The target was a DEAD/DEAH box helicase from Bacteroidota.

Target sequence: MSNFKQTQGYQIIQNWMAEKGHTPFSFQDQTWERYHNEFSGMVVAPTGFGKTFSVFLAVVIDYFNYPERYKKGLKLIWISPLRSLAKDLAKAMNEVVDEIGLDWEVAVRNGDTPTNVRRKQERLMPDVLLTTPETLHLLFSQKKNSRWFKNVNCIAVDEWHELLGSKRGVLVELAIARIRNLSKKTSVWGITATIGNLEEAKNV

Starting nanobody (both chains numbered sequentially): EVQLVESGGGLVQAGGSLRLFCAASGFTVSSYLMAWLRQAPGKRREWVALISRSGRTNYADSVKDRFTISRDNAKNTVSLQMNSLKPEDTAIYFCARYSTREGDLWGQGTQVTVSS

Predicted starting complex, target first:
Amino acid sequence: MSNFKQTQGYQIIQNWMAEKGHTPFSFQDQTWERYHNEFSGMVVAPTGFGKTFSVFLAVVIDYFNYPERYKKGLKLIWISPLRSLAKDLAKAMNEVVDEIGLDWEVAVRNGDTPTNVRRKQERLMPDVLLTTPETLHLLFSQKKNSRWFKNVNCIAVDEWHELLGSKRGVLVELAIARIRNLSKKTSVWGITATIGNLEEAKNV
Amino acid sequence: EVQLVESGGGLVQAGGSLRLFCAASGFTVSSYLMAWLRQAPGKRREWVALISRSGRTNYADSVKDRFTISRDNAKNTVSLQMNSLKPEDTAIYFCARYSTREGDLWGQGTQVTVSS
Repeated sequence: MSNFKQTQGYQIIQNWMAEKGHTPFSFQDQTWERYHNEFSGMVVAPTGFGKTFSVFLAVVIDYFNYPERYKKGLKLIWISPLRSLAKDLAKAMNEVVDEIGLDWEVAVRNGDTPTNVRRKQERLMPDVLLTTPETLHLLFSQKKNSRWFKNVNCIAVDEWHELLGSKRGVLVELAIARIRNLSKKTSVWGITATIGNLEEAKNV
Repeated sequence: EVQLVESGGGLVQAGGSLRLFCAASGFTVSSYLMAWLRQAPGKRREWVALISRSGRTNYADSVKDRFTISRDNAKNTVSLQMNSLKPEDTAIYFCARYSTREGDLWGQGTQVTVSS
């Protein structure tokens, strides 16, 4: 087993971060290595894009290490309860994609998404989809969309603690189960700043 | 129609220099993330250098400051200048285009042998 920090994907991302004056936090390194080893888990960290990017960058690192794991189409589904942050996050992710030079498309799909954008997404699958529990559930209701979910590598559930014990949380659990039935290997990652419900969140 | 062809490999003495070229046909190199990788006998293929669409470069630690990746948009080529060569640089060197939408593309490779 090679040391994860000596892998090509880790070095590429570390060098990119260093050019921007950043060093990986320990929780980012842990997330990236566990994802690389195909684990599911939780990211518990202070508020900010650092914890959010820990899961997104794990997928990017793994792509460079194992490009054969990543097929054309949807790779990462990002489920967020809050529609207001989706555009800012997608913009930040697209900036990373652009700077590294990947040809990935990061797209938002929720109740605020215009009809023409939704129809385009149905023709041309994005690589990363930021969506809500309700919208993801609706996507499953159309049988033609099952092809989107055949090769999903990762599901990230943002603000996991806000979804526990709710109707929206049930939608997320159903979506995860459906995607894992359609895709052979999908890692699931919860993201939260709150430690208090960590053991309950891990059992989902 | 879409292909990558590497050239410029050969035998060189340790401490010497060599320049590899990658000619692309069927697509424009400046539109993609392009890379050089290498594979020594019995070892895994390893990344050497990247050049992004904007021209940003990134290098493996083992070749940093010795190798330079560059792009010639007029000739539609990517090249790798290799200086201060060591016997451990001996490998088949591959040019690659990264694209999950259109599929990753690899050349057939060019042999570089560095004698001690």

Every structure and effect reported here was computed from a model of the complex, not measured.

## Design 1: Y98Q

The first swap replaced Tyr98 in the binder's CDR3, which rested against Tyr63 on a target helix. The design ranked far worse than the starting nanobody and was dropped. The model could not place it with confidence, perhaps because a flexible, polar glutamine cannot supply the flat face of a ring.

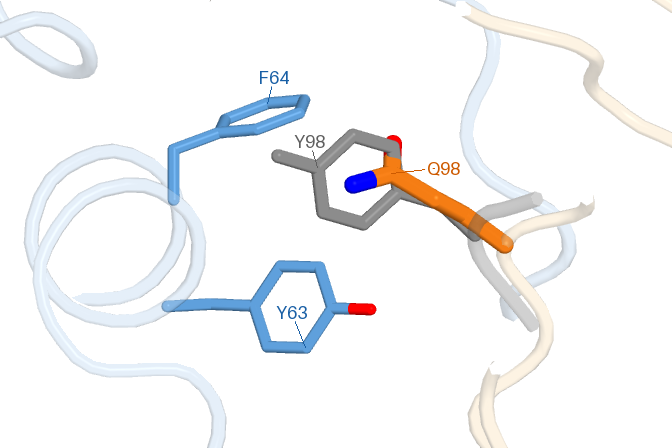
Y98Q near target Tyr63 and Phe64, with the old side chain in gray, the new one in orange and target residues in blue. Throughout, dashed lines are the polar contacts of just the one model drawn; the text counts only contacts that most of the models share.

## Design 2: D104T

Asp104 in CDR3 formed a hydrogen bond with target Tyr63. With threonine there, the nanobody was predicted to bind better and became the working design. Thr104 only grazed target Tyr63 and Pro67, while binder Thr100 gained contact with target Trp104. A small, polar but uncharged residue may suit this spot, although such light contacts explain little.

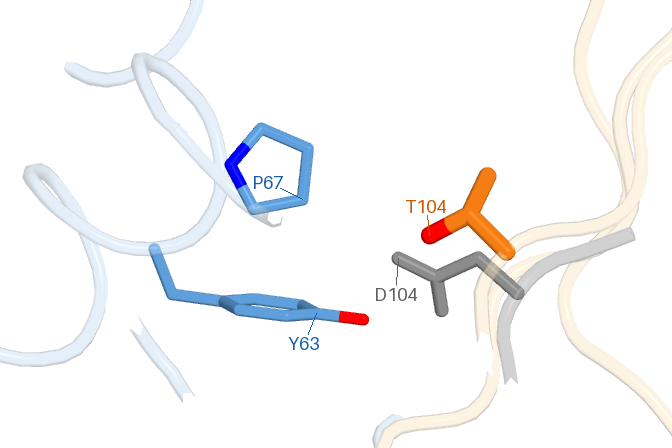
D104T beside target Tyr63 and Pro67.

## Design 3: L33H

In CDR1, Leu33 lay against target Phe64 and Gly101. Histidine was computed to be highly unfavorable, so leucine stayed. No reliable binding geometry emerged; a rigid, polar ring probably fitted this nonpolar patch poorly.

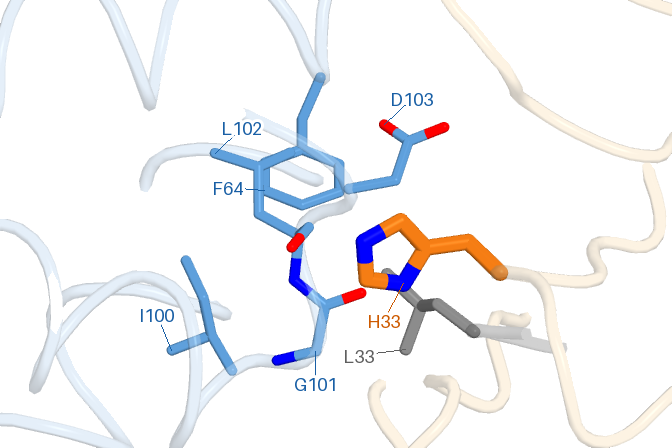
L33H with target Phe64 and the stretch from Ile100 to Asp103.

## Design 4: R101E

Arg101 in CDR3 made a salt bridge with target Asp127 and a hydrogen bond to the backbone of target Asp103. The charge reversal ranked far worse and was not kept. Glu101 touched target Lys72 instead. Binder Trp47 gained contact with target Asn15, but binder Arg53 lost its salt bridge to target Asp98, and binder Asn58 its bond to the target Ile12 backbone. Repulsion from the acidic target loops was a likely cause.

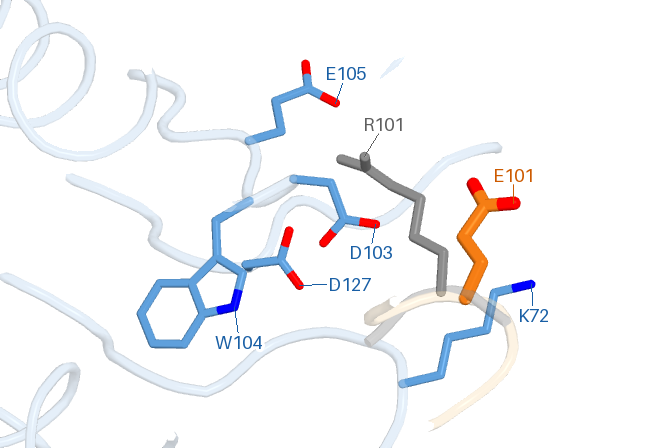
R101E among target Lys72, Asp103, Trp104, Glu105 and Asp127.

## Design 5: T100I

Thr100 in CDR3 sat against target Tyr63, Lys75 and Trp104, and its backbone bonded to target Asp103. The isoleucine variant was predicted to bind more tightly and became the working design. Ile100 kept those contacts, added packing with target Tyr70, Asp103 and Asp127, and gained a backbone hydrogen bond to target Tyr63. The larger, nonpolar side chain probably filled this partly aromatic site more completely.

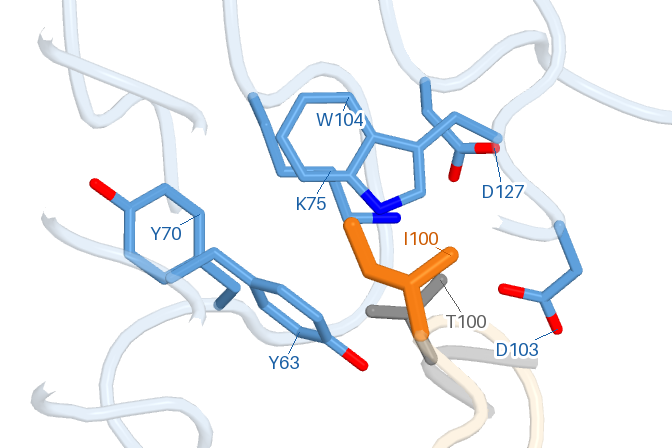
T100I surrounded by target Tyr63, Tyr70, Lys75, Asp103, Trp104 and Asp127.

## Design 6: S99T

Ser99 in CDR3 was hydrogen-bonded to target Asp103. Threonine ranked far worse, and serine was retained. Thr99 preserved that bond and added one from its backbone to target Tyr63. However, binder Arg101 now lay near the like charge of target Lys75, and binder Asn58 lost its bond to the target Ile12 backbone. The extra methyl group may have shifted a closely fitted loop.

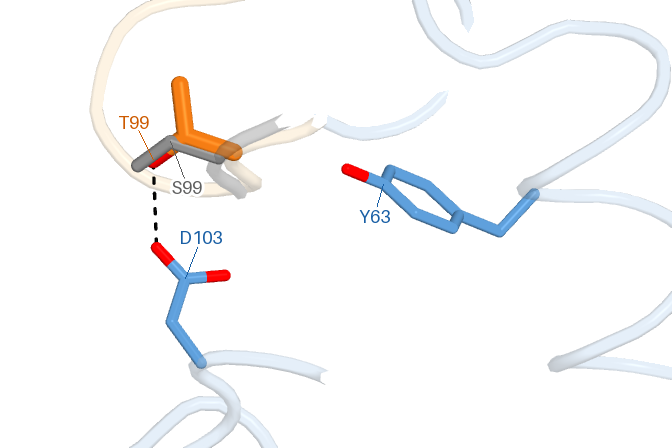
S99T with target Tyr63 and Asp103.

## Design 7: Y98S

In the working design, binder Tyr98 contacted both Tyr63 and Phe64 of the target. The swap to serine was predicted to bind far more weakly and was set aside. Its position on the target was uncertain. Serine offered a hydroxyl group but presumably too little surface to cover the two rings.

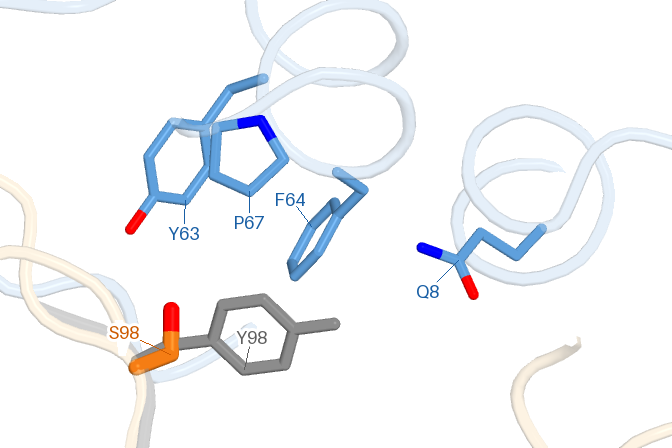
Y98S laid onto the earlier design's pose, near target Gln8, Tyr63, Phe64 and Pro67.

## Design 8: L50D

Leu50 in CDR2 made a hydrophobic contact with Ile12 on a target helix. Aspartate was computed to be strongly unfavorable and was discarded. The complex could not be modelled reliably, consistent with the cost of stripping water from a carboxylate next to a nonpolar side chain.

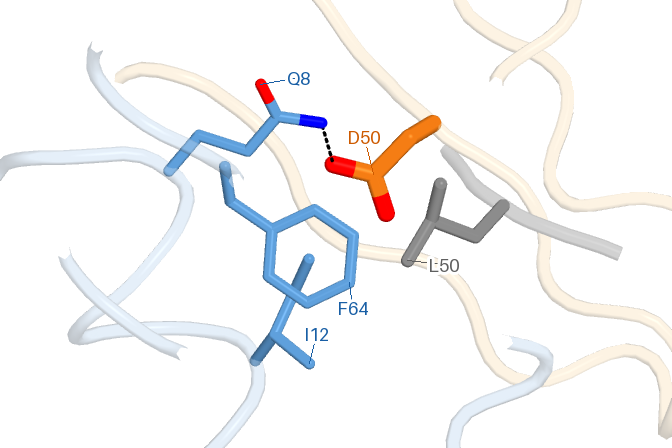
L50D near target Gln8, Ile12 and Phe64.

## Design 9: R56Q and Y59W

Two CDR2 residues changed together: Arg56, which formed a salt bridge with target Glu19, and Tyr59, whose backbone bonded to target Asn15. The pair ranked far worse, and neither swap was carried forward. No dependable pose was found. Loss of the charge pairing or the bulk of tryptophan could have been responsible, but the two effects were not separated.

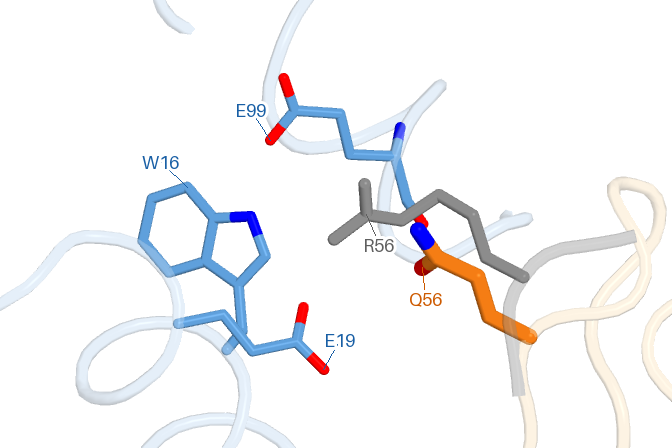
R56Q, one of the two swaps, with target Trp16, Glu19 and Glu99.

## Design 10: S52F

Ser52 in CDR2 made only marginal contact with target Ile100 and Gly101. With phenylalanine, the nanobody was predicted to bind worse, so the working design stood. Phe52 packed against both residues. Binder Arg53 gained a hydrogen bond to the target Gly101 backbone, and the binder Ser99 backbone gained one to target Tyr63, but binder Leu33 lost contact with Gly101. The ring may have crowded an existing fit despite adding contacts.

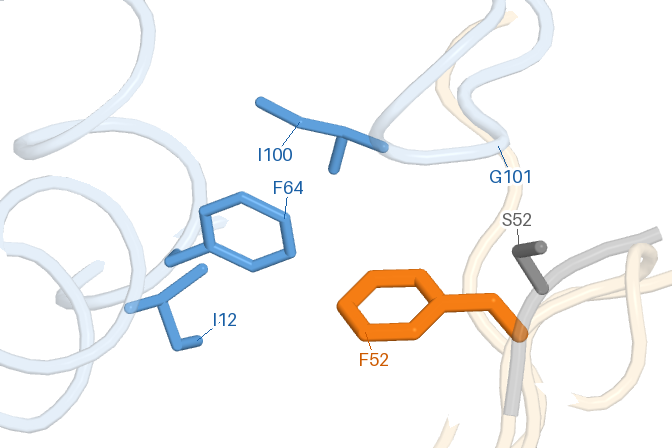
S52F with target Ile12, Phe64, Ile100 and Gly101.

## Design 11: S99H

This swap put histidine in place of binder Ser99, the hydrogen-bond partner of target Asp103. It ranked far below the working design and was dropped. The model gave no trustworthy placement. Histidine can also donate a hydrogen bond, so, as with threonine, size seemed the likelier problem.

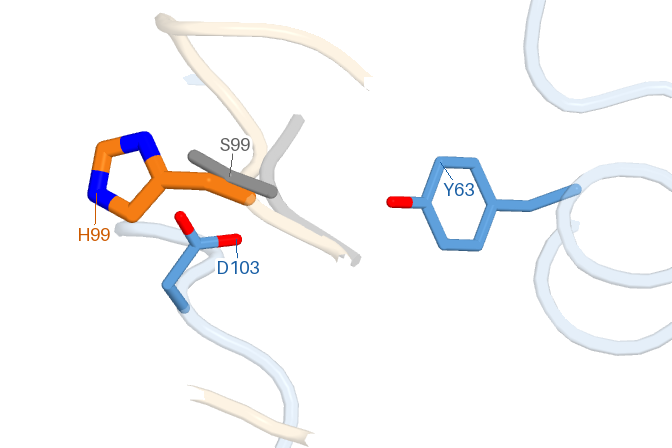
S99H laid onto the earlier design's pose, beside target Tyr63 and Asp103.

## Design 12: R101Y

At this stage, binder Arg101 formed salt bridges with target Glu105 and Asp127 and bonded to the backbone of target Met125. Much weaker binding was predicted for tyrosine, and arginine stayed. The variant's pose was unresolved. Since neutral and acidic replacements both fared badly, this acidic patch appeared to call for a positive charge.

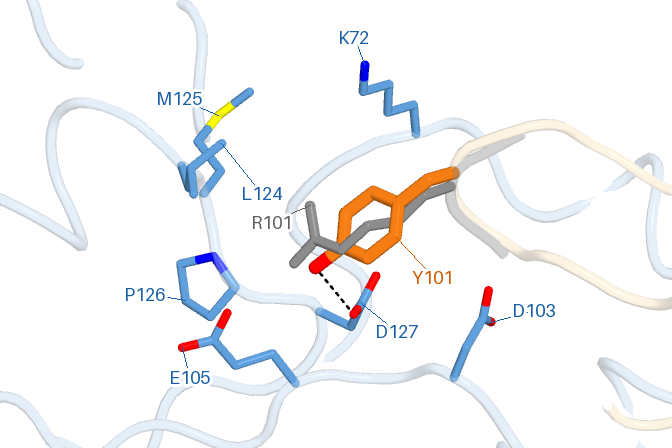
R101Y near target Lys72, Asp103, Glu105 and the stretch from Leu124 to Asp127.

## Design 13: N58R and Y59H

In CDR2, Asn58 was hydrogen-bonded to target Asn15 and the target Ile12 backbone, while the backbone of Tyr59 also bonded to Asn15. The double swap was computed to be favorable and became the working design.

Arg58 kept the Asn15 bond and, in place of the Ile12 bond, packed against target Trp16, formed a salt bridge with target Glu19 and bonded to the target Glu99 backbone. His59 retained the backbone bond to Asn15. In the binder framework, Leu37, Arg44 and Trp47 gained contacts with target Gln8, Gln6 and Asn15, respectively, although Trp47 lost its backbone bond to Gln8. Arginine's reach and charge plausibly suited this surface, but neither swap was tested alone.

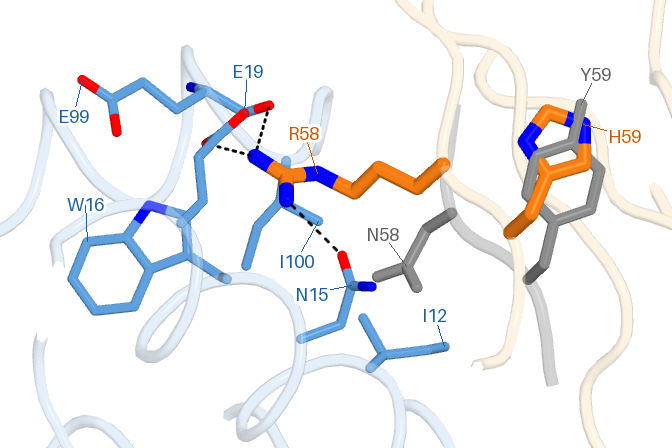
N58R and Y59H with target Ile12, Asn15, Trp16, Glu19, Glu99 and Ile100.

## Design 14: Y98V

Valine replaced binder Tyr98, which still lay against target Tyr63 and Phe64. The design ranked far worse and was not adopted. It could not be positioned reliably. Valine is nonpolar, but was probably too short to stand in for the ring.

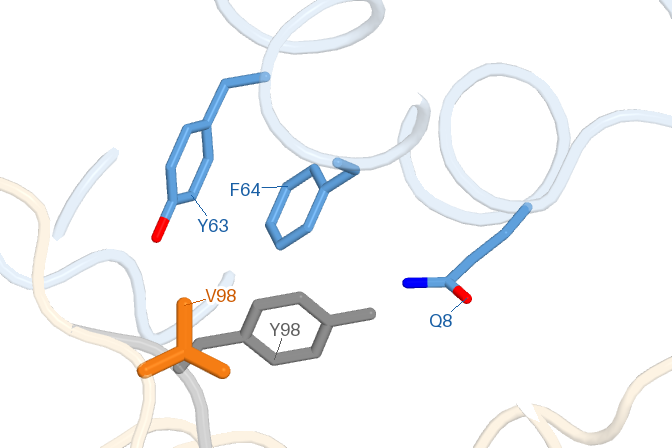
Y98V near target Gln8, Tyr63 and Phe64.

## Design 15: R53L and S99L

Arg53 in CDR2 bonded to the backbone of target Leu102 and rested on target Asp103, to which Ser99 in CDR3 was hydrogen-bonded. With leucine at both positions, the nanobody was predicted to bind far worse, and both swaps were discarded. No convincing complex emerged. Leucine's side chain could make neither hydrogen bond, and the earlier swaps at position 99 suggested that S99L might suffice to explain the result; the effect of R53L remained unknown.

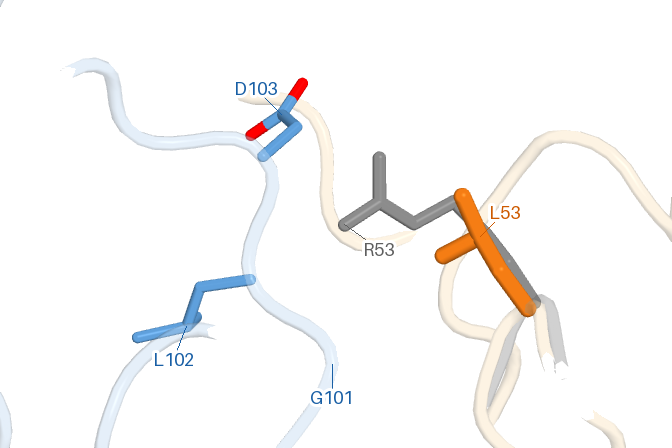
R53L, one of the two swaps, laid onto the earlier design's pose beside target Gly101, Leu102 and Asp103.

## Design 16: Y98K

Lysine was introduced at binder position 98, where tyrosine contacted target Tyr63 and Phe64. The swap was computed to be very unfavorable and was dropped. The binding mode was uncertain. Although lysine can pair with aromatic rings, its thin, charged chain apparently did not replace tyrosine's broad face.

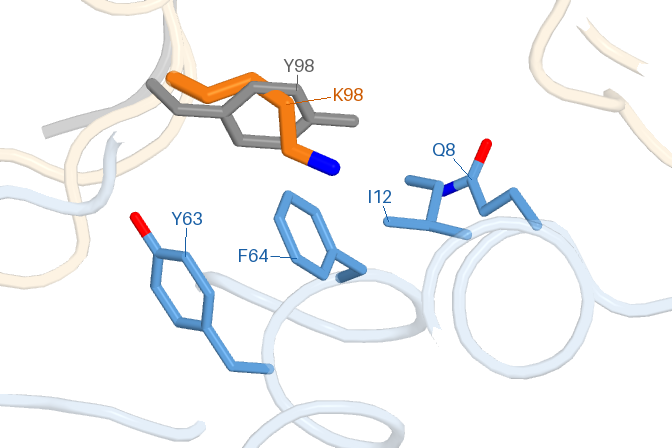
Y98K laid onto the earlier design's pose, with target Gln8, Ile12, Tyr63 and Phe64.

## Design 17: Y98L

Leucine took the place of binder Tyr98 against the same two target rings. It ranked far worse, leaving the working design unchanged. Again the model found no secure placement. That a sizeable hydrophobic residue also fell short suggested a need for tyrosine's shape or aromatic character.

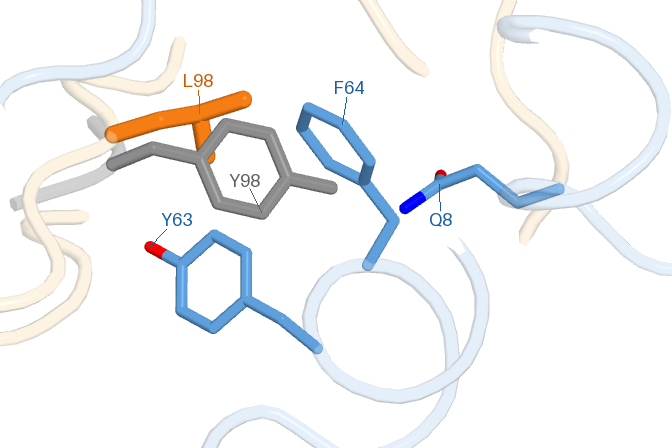
Y98L near target Gln8, Tyr63 and Phe64.

## Design 18: T104I

Thr104 in CDR3 had come to rest against target Pro67. The isoleucine variant was predicted to bind far more weakly, and threonine was kept. No reliable pose was available to explain this. Isoleucine may have been too large here, or the hydroxyl group may have mattered.

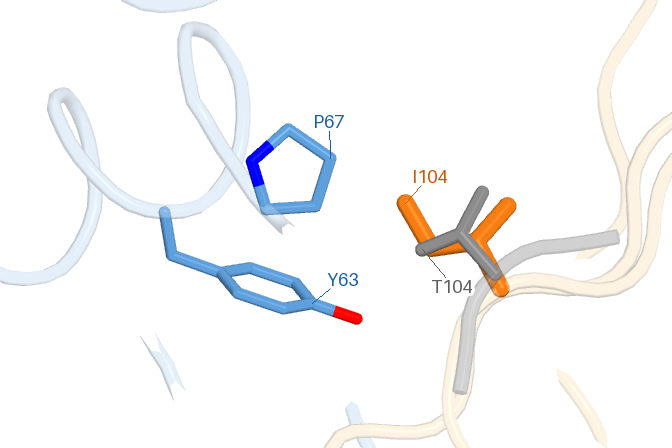
T104I beside target Tyr63 and Pro67.

## Final design and target preferences

Design 13 was the best overall. It carried D104T, T100I, N58R and Y59H, ranked far better than the starting nanobody and had a confidently predicted interface.

Final sequence: EVQLVESGGGLVQAGGSLRLFCAASGFTVSSYLMAWLRQAPGKRREWVALISRSGRTRHADSVKDRFTISRDNAKNTVSLQMNSLKPEDTAIYFCARYSIREGTLWGQGTQVTVSS

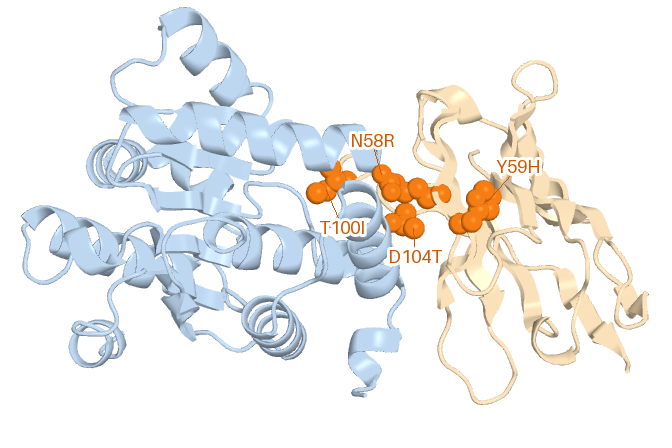
The whole final complex, with the target in pale blue, the binder in pale orange and side chains that differ from the start as orange spheres.

The predictions favored a nonpolar center. Binder Tyr98 covered target Tyr63 and Phe64, and no replacement was tolerated, though none tried was aromatic. Leucines at binder positions 33 and 50 suited target Phe64 and Ile12, and isoleucine at binder position 100 suited the site lined by target Tyr63, Lys75 and Trp104. Framework Trp47, never varied, lay along the target helix from Gln8 to Asn15.

Around this center, the predictions favored positive charge facing the target's acidic residues. Binder Arg101 paired with target Glu105 and Asp127. Binder Arg56 and Arg58 paired with target Glu19, although each was changed only alongside position 59. Small polar residues were preferred at binder positions 52, 99 and 104: serine near target Gly101, serine bonded to target Asp103 and threonine beside target Pro67.

The predictions argued against enlarging those small residues, placing polar or charged groups at binder positions 33 and 50, removing the ring at position 98, or giving up the positive charge at position 101.